Mutating a nanobody against Tenascin-X-like

The target is Tenascin-X-like from Boreoeutheria, possibly a single domain of it: MTTEAPSITAPEPPTKPRLGELTVTDATPDSLHLSWTVPEGQFDHFLVQYKNGDGQPKAVRVPGYEGGVTVSGLQPDHKYKMNLYGFHGGQRVGPVSAIG

The starting nanobody, numbered sequentially along its chain, as is the target: EVQLVESGGGLVQPGGSLRLSCAASGFTVYNYAVAWFRQAPGKEREGVSGIFGQIDLIYYADSVKGRFTISSDNAKNTVYLQMNSLRPEDTAVYYCARTGEPFYFDVSPGKMAYWGKGTLVTVSS

Structure prediction before any mutation:
């Protein structure tokens, strides 16, 4: 009766989830809001990595259901290179980068 | 219970080498930032090196770059600090520390929630 499986469920390789572009949206003197898309798949979580004003690297976790995060405690008038990584099933995707 | 146990300190001549170990229990080293700090007599505690395996992130203070190498052995749940070309100014108590949250990297002393008791490194002739 209902012998019909979705015809493409197995034949499309389970692709690595994909990260879209990372953009900086709402900058304040001490924070940046980052936004990104996930054009394919899903992630368990993300890590946002940047270098603080003193050159020390920082990384913060974002839940996999989010498409953005506000990074606070930043120095005014300092440009930050933001790197975004995604994680799914032990696989790391990225980084994708933006400057704010 | 989270524990960090340092070992490998000792007395060494300038130009010598030591390897410090930080044996971790109560957590998986790969999931956390683990860092080495040091405190010399009369000085504030300073960050030396840090490692975060999730994104292969490694940090060295400028004063130790090229001389110190941080690494981890996930099977032994241990972080190492290989210290080469040691100088008298490297004399300090070395501490291993871990951040409070997993999947987070910040090697500032105020961001560390767990500290080992330290191991003394003395570099003198």
């Amino acid at each position: 009766m209902t012998t019909e499986a979705p015809s493409i469920t197995a034949p499309e390789p389970p692709t690595k989830p994909r990260l879209g572009e990372l953009t900086v949206t709402d900058a304040t003197p001490d924070s940046l809001h980052l936004s990104w898309t996930v054009p394919e798949g899903q992630f368990d979580h993300f890590l946002v990595q940047y270098k603080n004003g003193d050159g020390q690297p920082k990384a913060v976790r974002v839940p996999g259901y989010e498409g953005g995060v506000t990074v606070s405690g930043l120095q005014p008038d300092h440009k930050y290179k933001m790197n975004l990584y995604g994680f799914h099933g032990g696989q790391r995707v990225g980084p994708v980068s933006a400057i704010g | 219970e989270v524990q960090l146990v340092e070992s490998g300190g000792g007395l060494v001549q300038p130009g010598g080498s030591l390897r410090l170990s930080c044996a971790a229990s109560g957590f998986t080293v790969y999931n956390y930032a683990v860092a080495w700090f040091r405190q010399a007599p009369g000085k504030e505690r300073e960050g030396v090196s840090g490692i975060f395996g999730q994104i292969d992130l490694i940090y060295y203070a400028d004063s130790v770059k090229g001389r110190f190498t941080i690494s981890s052995d996930n099977a032994k749940n241990t972080v190492y600090l290989q210290m080469n070309s040691l100088r008298p100014e490297d004399t300090a108590v070395y501490y291993c520390a871990r951040t409070g949250e997993p999947f987070y990297f910040d090697v500032s002393p105020g961001k560390m929630a767990y500290w080992g008791k330290g191991t003394l490194v003395t570099v003198s002739s």

All structures and binding outcomes here were computed, and none was measured.

Candidate 1 carried Y59F/Y104N, and the modelled interface deteriorated. In the binder's CDR2, Phe59 lay against target Gln56 and Pro57 just as the tyrosine had. In CDR3, Asn104 gave up the packing on target Val60 and only grazed Ala59. Losing a ring beside a hydrophobic valine seemed the likelier cost, although the mutations were not separated.

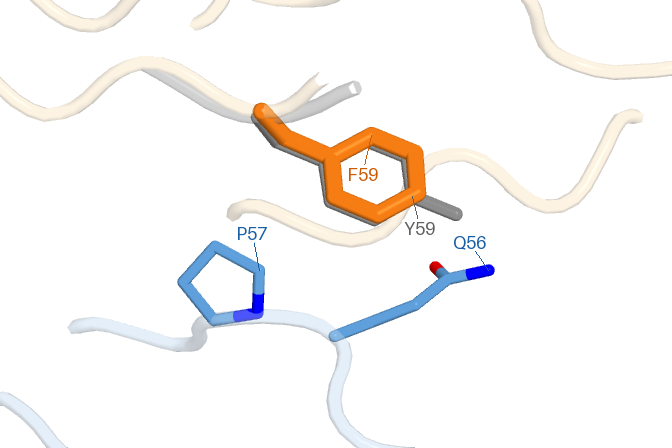
Y59F beside target Gln56 and Pro57, with the old side chain gray, the new one orange and target residues blue. Dashes in these pictures mark polar contacts in a single prediction; the discussion ignores those that don't recur across predictions.

Candidate 2, L57F, was predicted to be severely damaging. The parent's Leu57 in CDR2 rested on target Gln49 and Pro57, whereas the phenylalanine variant could not be placed reliably on the target. A rigid ring may have been too bulky for the space the leucine filled.

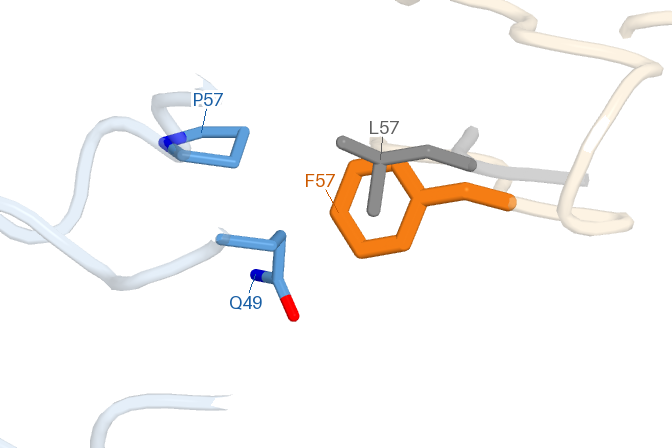
L57F with target Gln49 and Pro57.

The CDR3 mutation D106S, in candidate 3, was computed to be unfavorable. Binder Asp106 had packed against target Lys58 and formed a salt bridge with it. Serine offered only a hydrogen bond, and binder Ile55 also lost touch with target Phe87. A neutral hydroxyl was apparently a poor substitute for a negative charge beside this lysine.

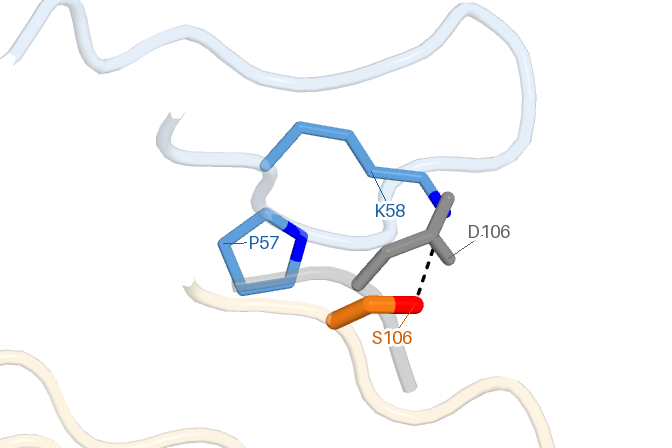
D106S near target Pro57 and Lys58.

Candidate 4 combined Y59N/Y104F and was predicted to be tolerated, with no real gain, so the parent stayed. Binder Asn59 reached target Pro57 but no longer Gln56, which binder Val107 also left. Phe104 preserved the packing on target Val60. Both mutations could have been harmless, or one could have offset the other.

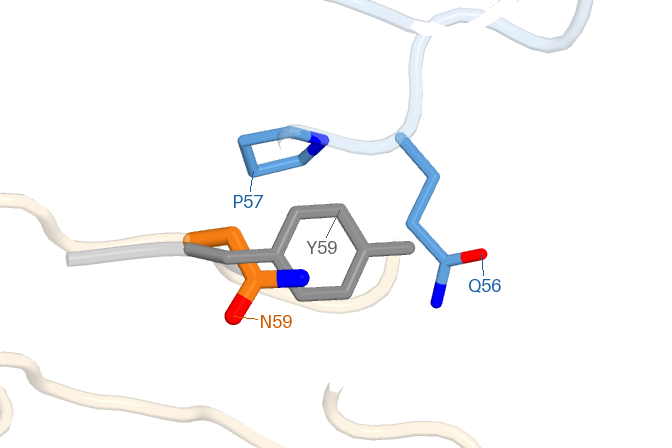
Y59N beside target Gln56 and Pro57.

With F105N, in candidate 5, the modelled interface deteriorated sharply. Phe105 in the parent's CDR3 lay along target Pro57, Lys58 and Ala59, and its backbone hydrogen-bonded to that of Ala59. No dependable binding arrangement emerged with asparagine. It could in principle make the same backbone bond, so the large nonpolar ring was probably what held the loop against this strand.

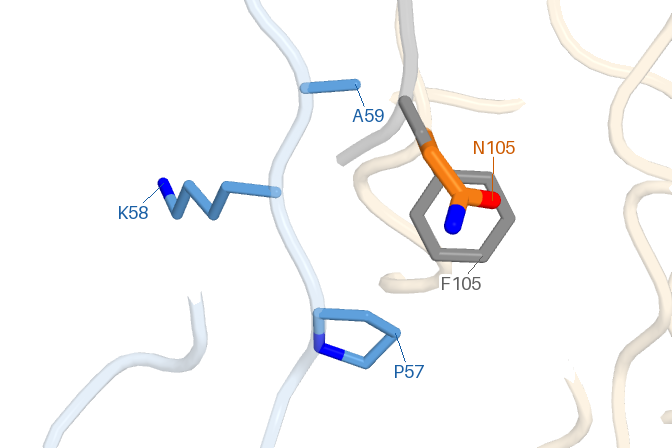
F105N with target Pro57, Lys58 and Ala59.

Candidate 6, Q54G/F103G, was computed to be highly unfavorable. Binder Gln54 in CDR2 had only brushed target Leu47, Phe87 and Arg92, while Phe103 in CDR3 had packed on target His45 and Arg61. The variant's position on the target was uncertain. Removing the ring plausibly cost more, but the added glycines could also have loosened both loops.

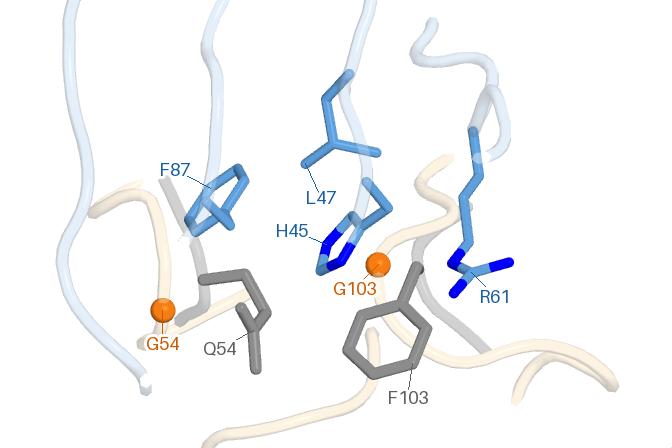
Q54G/F103G among target His45, Leu47, Arg61 and Phe87.

F52Y/F105H, in candidate 7, was predicted to be very damaging. The parent's Phe52 in CDR2 had sat on target Leu47, and its Phe105 on the Pro57 to Ala59 stretch. Both replacements kept a ring but brought polar atoms to largely nonpolar contacts. That may explain why no convincing complex was found, though neither could be blamed individually.

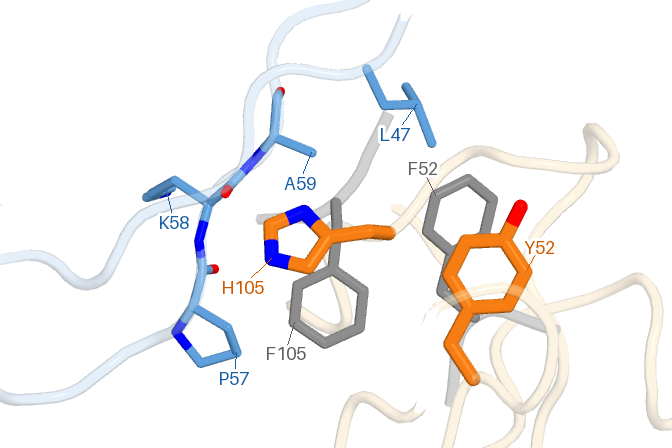
F52Y/F105H with target Leu47, Pro57, Lys58 and Ala59.

Candidate 8 carried F52R/F105Y, and the modelled interface deteriorated drastically, leaving no trustworthy placement. Arginine would have put a charge where the binder had met the hydrophobic target Leu47. Tyrosine added only a hydroxyl to binder Phe105, but that could have crowded the target strand it lay on. Either mutation might have been responsible.

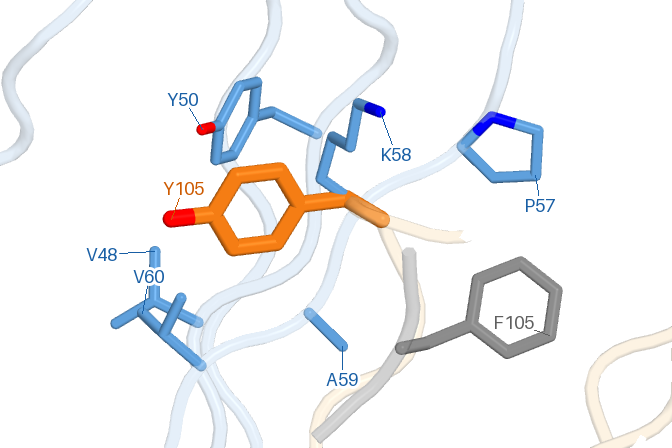
F105Y, with the variant overlaid on the parent's pose, near target Val48, Tyr50 and Pro57 through Val60.

Candidate 9, I55V, was computed to be strongly unfavorable. Ile55 in the binder's CDR2 had nestled against target Gln49, Tyr85 and Phe87, and with valine the binding geometry became unreliable. Valine is just one carbon shorter, which suggested that the full reach of isoleucine was needed to fill this partly aromatic patch.

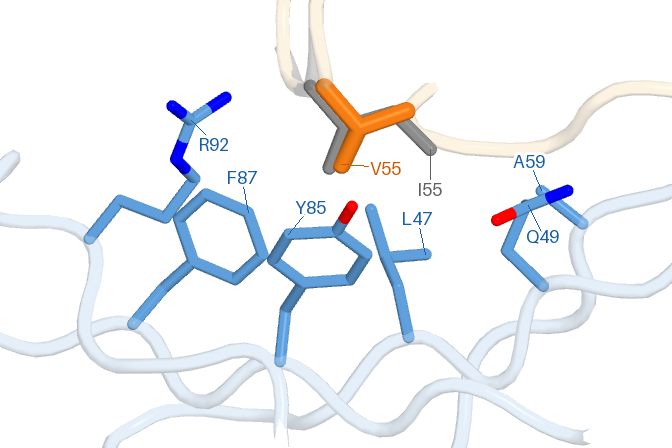
I55V surrounded by target Leu47, Gln49, Tyr85 and Phe87.

For candidate 10, L57V/Y59I, the prediction was unfavorable. Both new binder side chains still touched target Pro57, but Val57 fell short of target Gln49 and Ile59 of target Gln56. Binder Val107 also came away from Gln56. The smaller, branched pair seemed to cover too little of the surface around the proline.

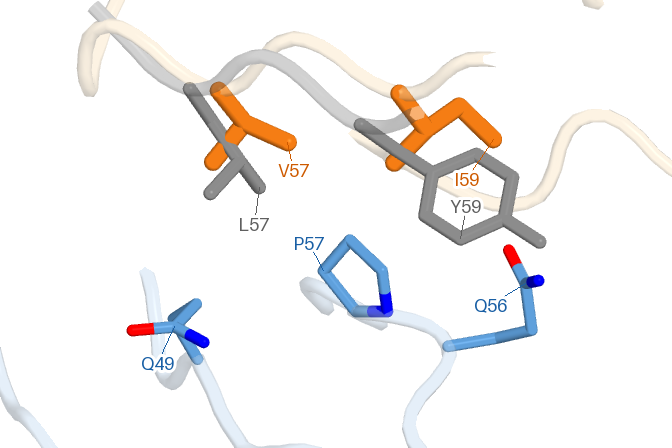
L57V/Y59I with target Gln49, Gln56 and Pro57.

Y59L alone, in candidate 11, was predicted to be damaging. Leucine kept the tyrosine's contact with target Pro57 and dropped the one with Gln56, while binder Leu57 lost target Gln49 and binder Val107 lost Gln56. Tyrosine may have helped seat its neighbors, although the Gln56 contacts had also disappeared without a net penalty in Y59N/Y104F.

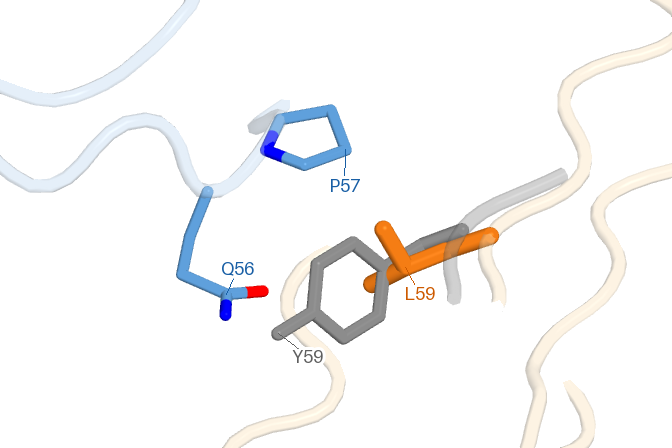
Y59L beside target Gln56 and Pro57.

Candidate 12 introduced F105S, and the modelled interface deteriorated badly. The binder's packing along target Pro57, Lys58 and Ala59 gave way to an unresolved placement. As with asparagine, a small polar side chain apparently could not replace the broad hydrophobic face of phenylalanine.

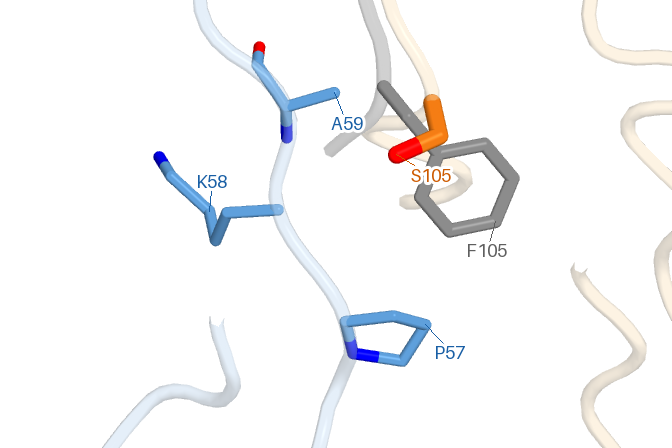
F105S with target Pro57, Lys58 and Ala59.

Candidate 13, D106E, was predicted to be advantageous and became the parent. Glutamate retained the packing and salt bridge with target Lys58. Binder Ile55 gained target Leu47, and binder Val107 traded its packing on target Gln56 for a backbone hydrogen bond. The extra methylene may have let the charges pair while the loop settled more comfortably.

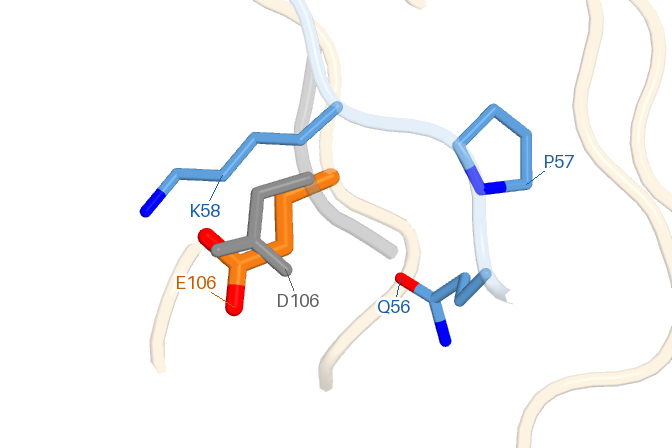
D106E near target Gln56, Pro57 and Lys58.

On that parent, candidate 14 added F103L/E106V, which was computed to be unfavorable. Binder Leu103 kept target His45 and Arg61 and gained a backbone hydrogen bond with the latter, but missed Leu47, which the phenylalanine had reached in this parent. Binder Val106 still packed on target Lys58, without a salt bridge, and binder Phe52 picked up target Ala59. Losing the charge fitted the D106S result, though the smaller residue at 103 could have contributed.

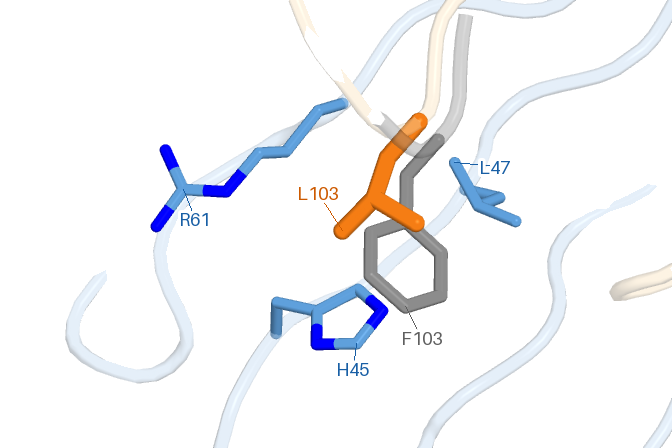
F103L with target His45, Leu47 and Arg61.

With D56N/Y104F, in candidate 15, the modelled interface improved, and both mutations were carried forward. In CDR2, Asn56 abandoned the aspartate's salt bridge with target Arg92 and found no lasting partner. Binder Phe104 stayed on target Val60 but left Lys58, and binder Phe103 gained target Phe87. The salt bridge was evidently dispensable here, perhaps because pairing exposed charges barely repays their loss of water. Which mutation produced the gain remained open.

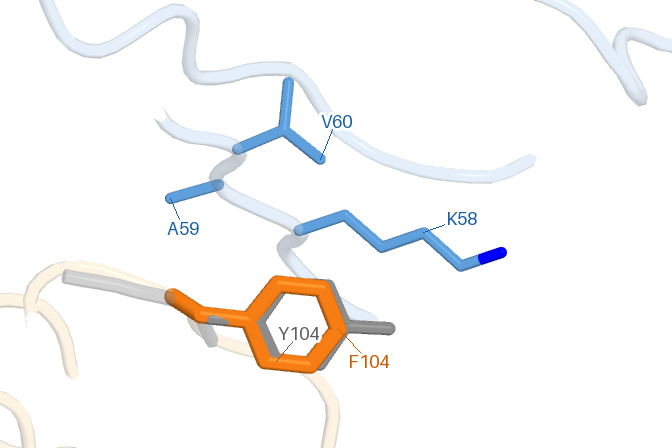
Y104F beside target Lys58, Ala59 and Val60.

Candidate 16, Y59F/F105L, was predicted to be heavily damaging. Both new binder residues kept their predecessors' contacts, including the backbone bond from position 105 to target Ala59. The losses came elsewhere: binder Gln54 and Val107 gave up backbone hydrogen bonds to target Arg92 and Gln56, respectively, and binder Phe103 left target Phe87. Leucine may have seated CDR3 less well than the ring, but the missing hydroxyl at 59 could not be ruled out.

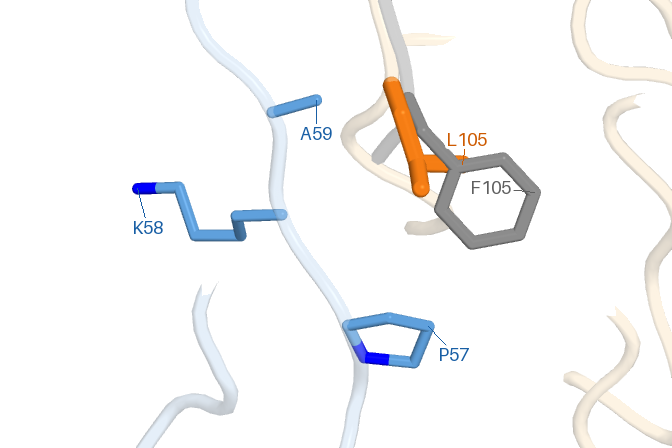
F105L with target Pro57, Lys58 and Ala59.

Q54P, in candidate 17, was computed to be neutral and was not retained. Proline kept the packing on target Phe87 and the backbone hydrogen bond to Arg92 that glutamine made in this parent, so the side-chain amide seemed unnecessary. Other contacts shuffled. Binder Phe52 gained target Ala59, Phe103 moved from target Phe87 to Leu47, Ile55 lost target Leu47, and Phe105 lost target Lys58.

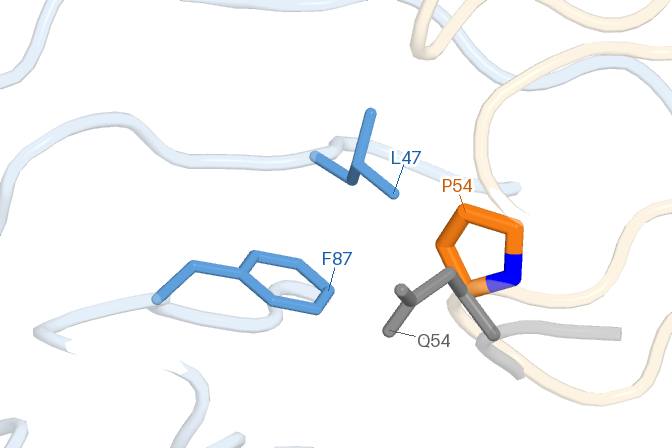
Q54P near target Leu47 and Phe87.

Candidate 18 paired Y59M/V107H, and the modelled interface deteriorated severely. Binder Tyr59 had covered target Gln56 and Pro57, while Val107 in CDR3 had made a backbone hydrogen bond to Gln56. The variant had no well-defined fit. A flexible methionine and a bulkier histidine may have unsettled this shared edge, but their effects could not be told apart.

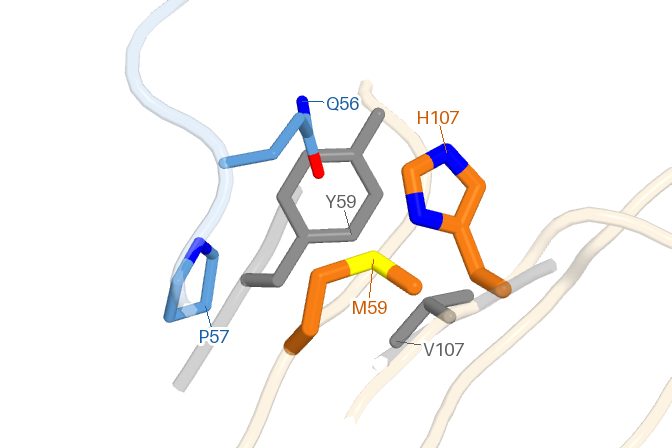
Y59M/V107H with target Gln56 and Pro57.

Candidate 19, F52L/Q54P, was predicted to be advantageous and replaced the parent. Binder Leu52 only skimmed target Leu47 and Ala59, where phenylalanine had packed on Leu47. Pro54 held on to target Phe87 and Arg92, and binder Phe103 added target Leu47. Since Q54P alone had been neutral, the gain pointed to F52L, by itself or together with the proline. A smaller residue may have let CDR3 sit closer, though the contacts did not fully explain the gain.

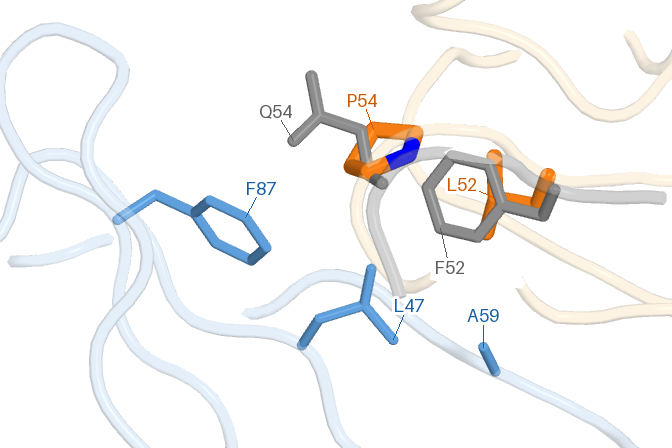
F52L/Q54P with target Leu47, Ala59 and Phe87.

The best design overall was candidate 19, carrying F52L/Q54P/D56N/Y104F/D106E. Its interface was modelled with confidence and predicted to be far better than that of the starting nanobody.

Its sequence was: EVQLVESGGGLVQPGGSLRLSCAASGFTVYNYAVAWFRQAPGKEREGVSGILGPINLIYYADSVKGRFTISSDNAKNTVYLQMNSLRPEDTAVYYCARTGEPFFFEVSPGKMAYWGKGTLVTVSS

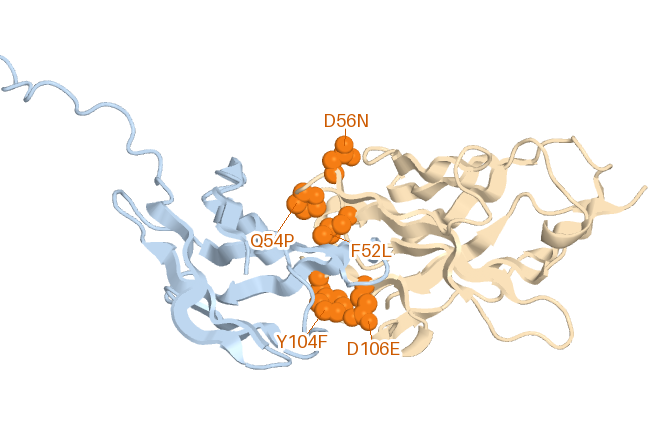
The final complex, with the target pale blue, the binder pale orange and side chains that differ from the start as orange spheres.

Against this target, the predictions favored mainly hydrophobic coverage of the exposed strands. In CDR3, that meant phenylalanine at 105 along target Pro57 to Ala59, backbone-bonded to Ala59, with further rings at 103, over target His45, Leu47, Arg61 and Phe87, and at 104, on target Val60. Binder position 106 did best with an acid facing target Lys58, glutamate ahead of aspartate.

In CDR2, the models preferred isoleucine at 55 against target Leu47, Gln49 and Tyr85, leucine at 57 on target Gln49 and Pro57, and tyrosine at 59 on target Gln56 and Pro57. Leucine at 52 worked alongside proline at 54, which met target Phe87 and Arg92. An acid at binder position 56 was not required.

The predictions argued against shortening binder Ile55, enlarging Leu57, removing the charge at 106, or putting leucine at 59 or small polar residues at 105. With less certainty, because the mutations came in pairs, they also discouraged any other replacement tried for Phe105, polar groups at 52, histidine at 107 and loss of the rings at 103 and 104.